# Shaping a minibinder interface against an ExoP galactose-binding-like domain

The starting design is a helical minibinder of 87 residues that rests its fourth and fifth helices against the target, an ExoP galactose-binding-like domain-containing protein from Alteromonadaceae. All structures and outcomes described here are computed predictions, untested by experiment.

Target sequence: MLYLSAIMRQSKNIVNFLLITSSLAVASISYANNPLTDYIVEGNPVSPWKLGLGNAFSWSEKVENQQGKTKKGNLSVTPTKRNKQGDAINVKWRGKYADSAWFSILTLNGHKVDISSVEDQAALNLEVRVHRYPNSIAKIGMRCNWKNECKSELPLNALIKNLPKDEWSNLTIPLNCFNQDGQFDFKNLTDIFMISTQGKMEFDIAATYLVGLPQGNTGCKKQ

Starting binder sequence: SIVARFREAVEKIKDLKAFEKEVDKLLKEVEKKSKEERIEIYKEMLRIGKKNIKDSAALLVFLIKLSSYMKSSGLGSLYRRLLFGRS

Computed backbone of the complex, before any changes:
């Protein structure tokens, strides 16, 4: 803006130039990512959030530079392309343990946030492109206080099957769907998502964030 | 103006529920404007709110309420672009 304010005092051409450049620059600066509501941007977790992988053979495997896999490779994350290479991740479950019914889990965690003020007004949104629908039990959950006793999981199968295959779309889940029994603690949210299946499933993720529910939409709140 | 009233509301946050109600009231007034006017007001409210709301709960309530109104106005993709700084 400093350069642009001097230019704005000059002429019509300078005013037009400033309008074009000012709106782009101001918009970029004003809208820096906020880890309270923005969790993955262009396939990258927003610090301090981190992606993790786990199953019965390996726990807390890291995803670094959009690359990671469980020890025996059942679940992997790799970079992929929405508009340019590396602006999304591919997540693939190979179904190696379907006969033993073992889950492999993708997690997004590493921080603790209080989003209780918007529990009934917001949804978790994932921008995804589905390549393979789950062929076995699949779940999406949240966890509070880093404790398995403070988790809530929903069936993912029907939600993901409603999405078009090989097309970018939104997987949108009202936050209060994770707290239908009143026991989930949104004051102490530690795991934005835990996505798992016992079988095969594959999708890309470009972004994960909170959005407001449409006016009048109460999500999963019935009473 | 709606923007001036919003700036004043941001400066005087004392009670989260009262702030939420005032934001809701202002956004309902924005809905009565033309599409071009709404877009400019939403952009300015977002700029002011992200810069000046210090309390995390108040900022969260504001961002979620704004996204709800923009989504209901057919401007959900604009909200996402403004949020992430992408075209």
């Amino acid at each position: 803006m400093l350069y642009l304010s001097a230019i704005m005092r000059q002429s019509k051409n300078i005013v037009n130039f400033l309008l074009i450049t000012s709106s782009l620059a101001v918009a970029s600066i004003s809208y820096a990512n906020n880890p309270l509501t923005d969790y993955i941007v262009e396939g990258n977790p927003v610090s301090p959030w981190k992606l993790g992988l786990g199953n019965a053979f390996s726990w807390s495997e890291k995803v670094e530079n959009q690359q990671g896999k469980t020890k025996k490779g059942n679940l992997s994350v790799t970079p992929t392309k929405r508009n340019k290479q590396g602006d999304a991740i591919n997540v693939k479950w190979r179904g190696k343990y379907a006969d033993s019914a073992w889950f492999s889990i993708l997690t997004l965690n590493g921080h603790k946030v209080d989003i209780s003020s918007v529990e009934d007004q917001a949804a978790l949104n994932l921008e995804v492109r589905v390549h393979r629908y789950p062929n076995s039990i699949a779940k999406i959950g949240m966890r509070c206080n880093w404790k398995n006793e403070c988790k809530s999981e929903l069936p993912l199968n029907a939600l993901i099957k409603n999405l078009p295959k090989d097309e970018w779309s939104n997987l949108t889940i009202p936050l209060n769907c994770f707290n239908q029994d009143g026991q989930f603690d949104f004051k102490n949210l530690t795991d934005i998502f835990m996505i798992s299946t016992q079988g095969k499933m594959e999708f890309d993720i470009a972004a994960t964030y909170l959005v407001g529910l449409p006016q009048g939409n109460t999500g999963c709140k019935k009473q | 103006s709606i923007v001036a009233r919003f700036r004043e509301a941001v400066e005087k946050i004392k009670d989260l529920k009262a702030f939420e109600k005032e934001v809701d009231k202002l956004l309902k007034e924005v809905e009565k404007k033309s599409k071009e006017e709404r877009i400019e007001i939403y952009k300015e409210m977002l700029r002011i709110g992200k810069k000046n709301i210090k309390d995390s709960a108040a900022l969260l309530v504001f961002l979620i309420k704004l996204s709800s109104y923009m989504k209901s106005s057919g401007l959900g993709s604009l909200y996402r672009r403004l949020l992430f700084g992408r075209s």

On binder helix 4, L60 lies against target L36, I115 and V118, while I64 nestles among target V118, Q121, A122 and L210 through G212. Binder S67, S68 and S72 hydrogen-bond to the target backbone at G212, L213 and Q215, respectively, and binder Y69 also bonds to Q215. On helix 5, L83 and F84 meet target D38, with F84 extending to target V41 and Y209. Binder R80 and R86 form salt bridges with target E127 and E42, respectively.

Each candidate is made from the baseline, the best design so far, and compared with it.

## The contact face of helix 4

The first candidate swaps I to F at position 64, S to Y at position 68 and L to V at position 82, and it is predicted to bind far less favorably than the baseline. No reliable placement emerges. Binder L82 has no steady contact to lose, whereas I64 and S68 both adjoin target G212, where aromatic rings may be too bulky.

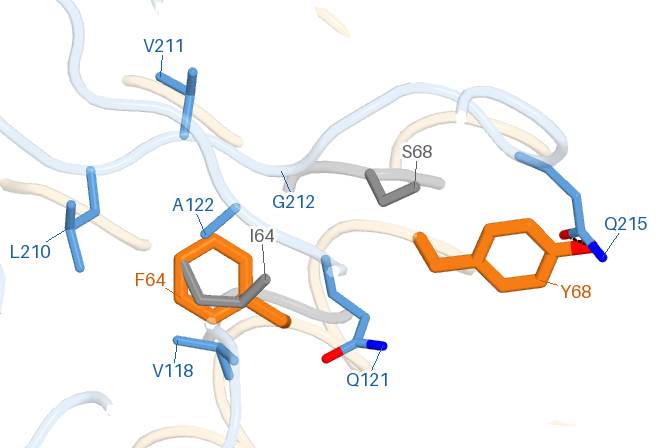
I to F at position 64 and S to Y at position 68, with old side chains gray, new ones orange and target residues, including V118, G212 and Q215, blue. Dashes in these pictures mark polar contacts in a single prediction; the text counts only contacts that most of the models share.

The predicted effect of I to R at position 64 with Y to L at position 69 is strongly unfavorable. The binder's position becomes uncertain. Arginine would bring a charge into a largely nonpolar patch, and leucine lacks the hydroxyl with which tyrosine can bond to target Q215.

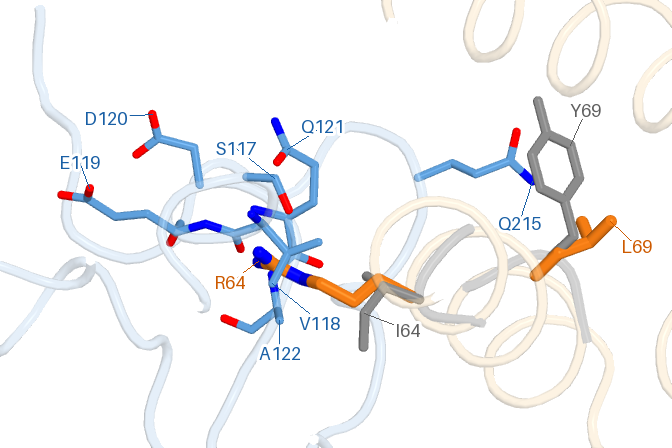
I to R at position 64 and Y to L at position 69, overlaid on the baseline pose near target V118, Q121 and Q215.

With E to A at position 31, L to R at position 60 and I to R at position 64, the modeled hold is far looser. Binder E31, on helix 2, only grazes target Q215. The lack of a settled pose more plausibly reflects two charges replacing the hydrocarbon around target V118.

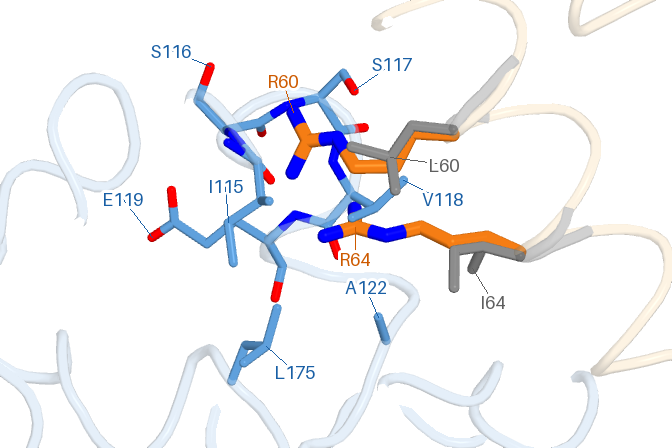
L to R at position 60 and I to R at position 64, overlaid on the baseline pose near target I115, V118 and A122.

## Helix 5 and the neighboring contacts

A binder with L to M at position 46 and R to H at position 80 is predicted to underperform the baseline. Position 46, on helix 3, makes no steady contact either way. Histidine gives up arginine's salt bridge to target E127 and contact with Y209, instead bonding to target D38 and touching V41. The binder shifts, and its S67 and S68 lose their original backbone bonds, which new contacts apparently fail to offset.

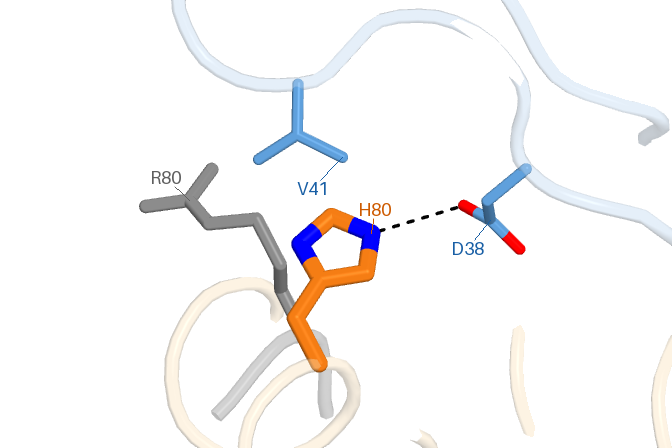
R to H at position 80 beside target D38 and V41, with the old binder overlaid on the new pose.

The modeled complex suggests that K to E at position 50 with R to E at position 86 greatly loosens binding. Position 50 remains in faint contact with target Y31, while position 86, in the binder's tail, loses its salt bridge to target E42. The added negative charges may be repelled by a target surface bearing D38 and E42.

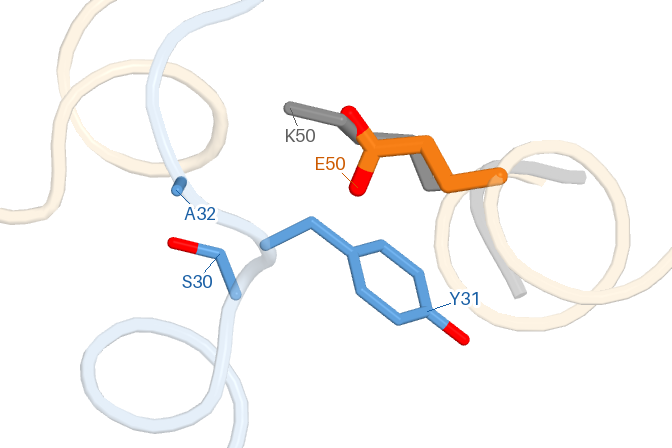
K to E at position 50, with target S30, Y31 and A32.

The candidate with R to T at position 47, K to D at position 50 and I to F at position 64 is expected to bind far less favorably. It has no dependable pose. Binder R47 and K50 only brush the target around Y31 in the baseline, so crowding by phenylalanine is again a plausible, though unisolated, cause.

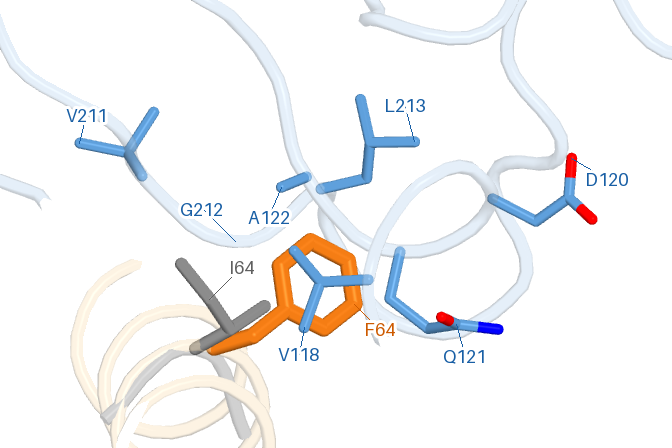
I to F at position 64, overlaid on the baseline pose among target V118, Q121, A122 and V211.

For L to I at position 83, the computed effect on binding is essentially null. Leucine's packing against target D38 gives way to glancing contacts with target Y31, N33 and D38, suggesting that the exact fit here matters little. The baseline keeps leucine.

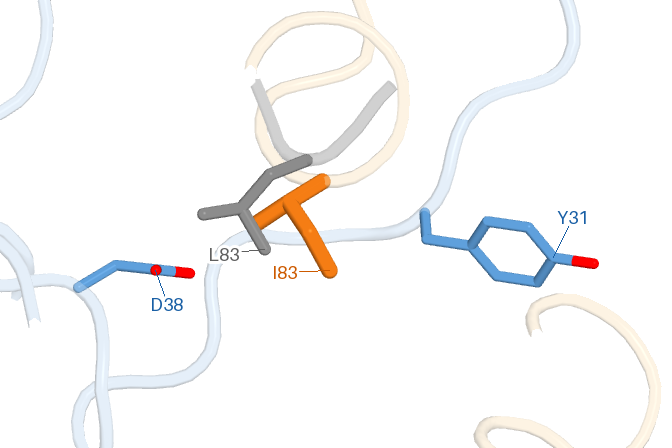
L to I at position 83, with target Y31 and D38.

Swapping S to T at position 67 leaves the predicted hold about the same. Threonine retains a hydroxyl and the bond to the backbone of target G212, which probably explains the tolerance. Some contacts elsewhere come and go, and the swap is not carried forward.

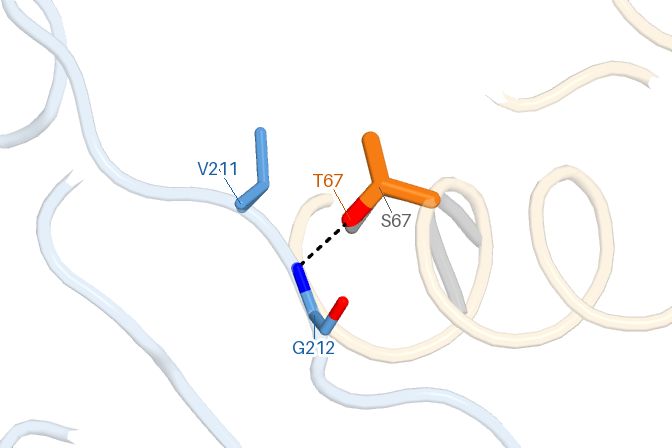
S to T at position 67, with target V211 and G212.

The binder with Y to M at position 69 and L to I at position 83 is expected to underperform the baseline. Methionine loses the hydrogen bond to target Q215 and scarcely reaches it. Since the swap at 83 is neutral alone and makes the same light contacts here, losing tyrosine is the likelier cause.

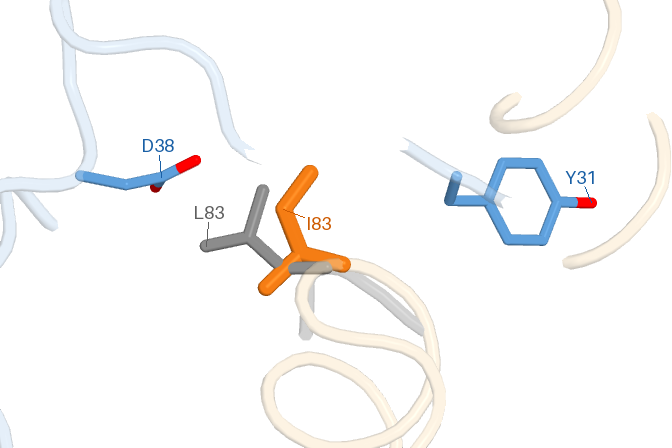
L to I at position 83 in the paired candidate, with target Y31 and D38.

The modeled complex suggests that I to N at position 64 with R to V at position 80 loosens binding sharply. No clear docking arrangement remains. Asparagine is close to isoleucine in size but is polar, and so may suit target V118 and L210 poorly, while valine cannot form the salt bridge to target E127.

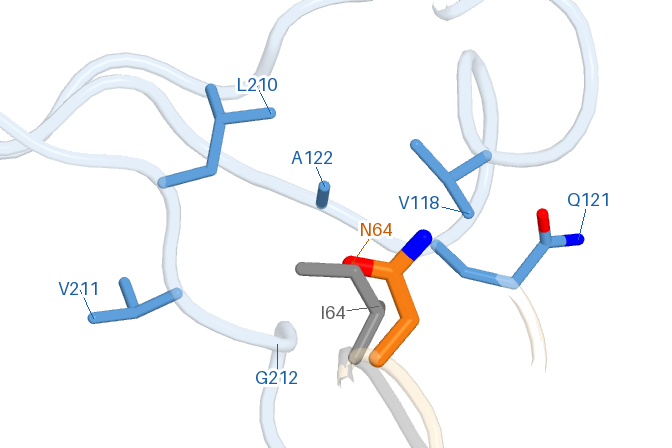
I to N at position 64, overlaid on the baseline pose among target V118, A122, L210 and V211.

## The ends of helix 4 and the binder's tail

The candidate with L to R at position 46 and K to I at position 71 is predicted to bind more favorably, and it becomes the baseline. Position 46 still has no steady contact. Where lysine at 71 grazes target G212, isoleucine also lightly meets target V211 and P214, nonpolar neighbors that may suit it better. Binder S72 and L83 gain packing against target Q215 and Y209, respectively, although binder R80 loses its salt bridge. Neither swap is tested alone.

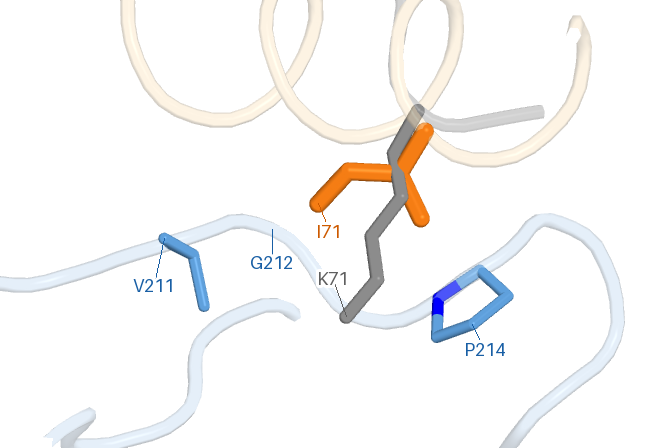
K to I at position 71, with target V211, G212 and P214.

The predicted effect of L to K at position 60, S to P at position 68 and S to G at position 72 is strongly unfavorable. The binder can no longer be placed with confidence. Lysine would put a charge against target L36, I115 and V118, while proline and glycine remove serines that bond to target L213 and Q215 and may destabilize the helix.

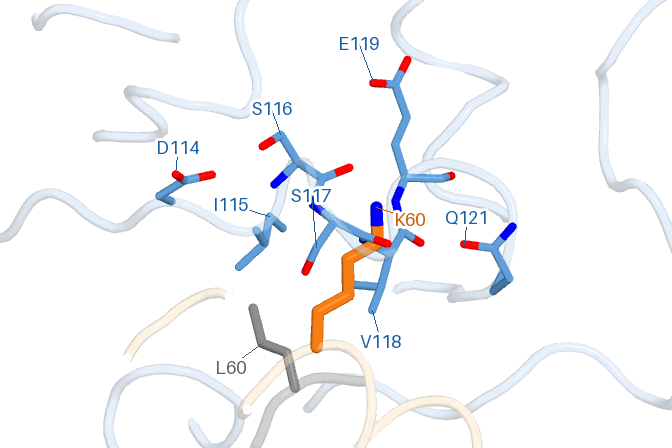
L to K at position 60, overlaid on the baseline pose near target D114, I115 and V118.

With S to P at position 68 and F to L at position 84, the computed hold is much looser. The pose is again unresolved. Proline may distort helix 4 where serine meets target G212, L213 and Q215, and leucine may not replace the ring's packing against target V41 and A207.

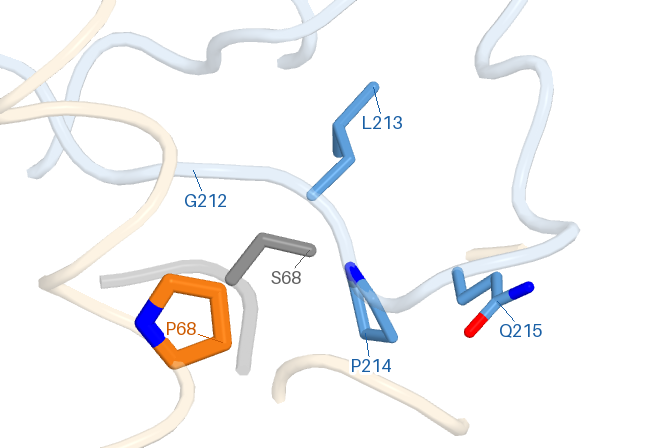
S to P at position 68, with target G212 through Q215.

A binder with S to P at position 72, F to I at position 84 and R to L at position 86 is predicted to fall short of the baseline. Proline loses the contact with target Q215, isoleucine keeps target V41 but not A207, and position 86, unengaged in this baseline, merely skims target S30. Binder S68 also loses its bond to target L213. These losses seem to outweigh a restored salt bridge at binder R80 and closer packing at I71.

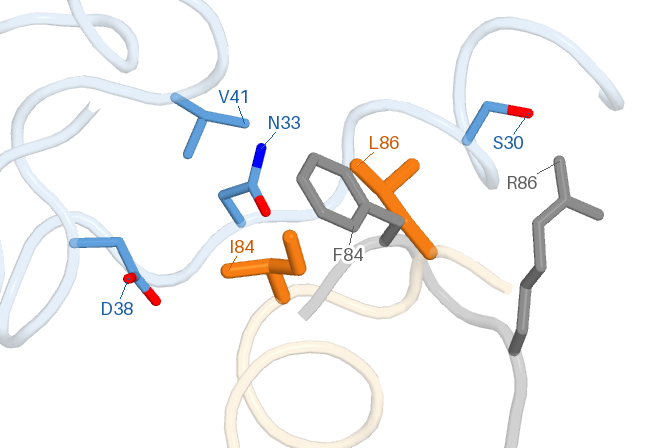
F to I at position 84 and R to L at position 86 near target S30, D38 and V41, with the old binder overlaid on the new pose.

The modeled complex suggests that L to Q at position 60 tightens binding, and this swap is carried forward. Glutamine gives up packing against target I115 but keeps L36 and V118, adding hydrogen bonds to target T37 and the backbone of L36. Its methylene groups apparently preserve enough nonpolar contact while its neutral amide finds partners that leucine cannot use.

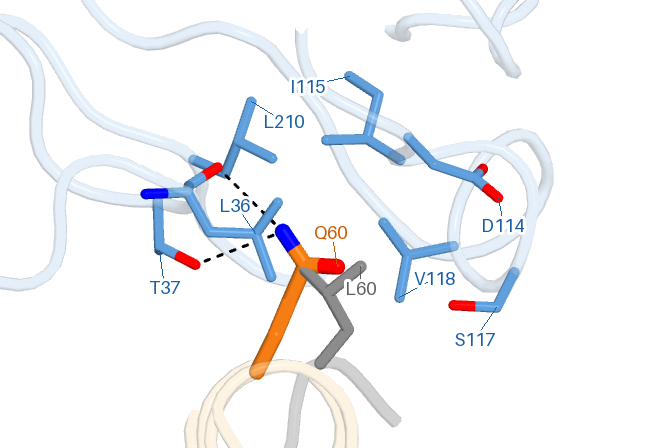
L to Q at position 60, with target L36, T37, I115 and V118.

The candidate with A to D at position 4, R to L at position 46 and R to S at position 86 is predicted to bind more favorably than the baseline, and all three swaps are kept. Positions 4, on helix 1, and 86 have no steady contact before or after, and the restored leucine only grazes target Y31. Elsewhere, binder K50 gains packing against target Y31 and binder Q60 against target I115, while other contacts lapse. The contacts do not clearly explain the gain.

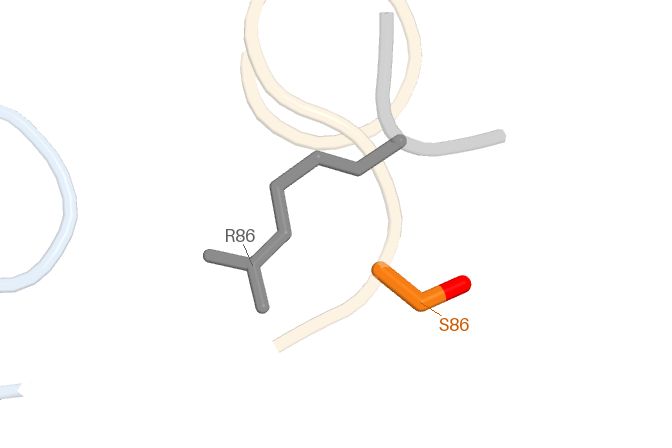
R to S at position 86, with the old binder overlaid on the new pose and no target residue near enough to draw.

## The interface as a whole

This last candidate is the best overall, with a confidently modeled interface and far better predicted binding than the start. Its net swaps are A to D at position 4, L to Q at position 60, K to I at position 71 and R to S at position 86.

Final binder sequence: SIVDRFREAVEKIKDLKAFEKEVDKLLKEVEKKSKEERIEIYKEMLRIGKKNIKDSAALQVFLIKLSSYMISSGLGSLYRRLLFGSS

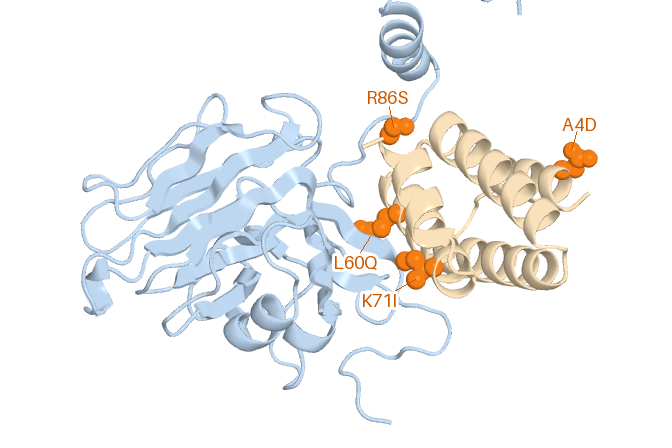
The final complex, with the target pale blue, the binder pale orange and side chains that differ from the start as orange spheres.

The predictions favor a binder whose helix 4 combines close packing with neutral hydrogen-bonding groups. Glutamine at 60, bonding to target L36 and T37, is the only improvement isolated by a single swap. Isoleucine at 64 fits the patch around target V118 and L210, and a nonpolar residue at 71 appears to suit target V211 and P214. Serine or threonine at 67, serines at 68 and 72, and tyrosine at 69 secure the target stretch from G212 to Q215.

Support comes from binder F84 against target D38, V41 and Y209, from binder R80, again paired with target E127, and from binder R47 and K50 against target Y31. Position 83 accepts leucine or isoleucine, and position 86 need not be arginine.

The predictions disfavor aromatic, charged or polar replacements at 64, positive charge at 60, tyrosine at 68, proline at 68 or 72, acidic residues at 50 and 86, and loss of binder Y69, R80 or F84. Each of these cautions rests on combined swaps, so the cost of any one remains an inference.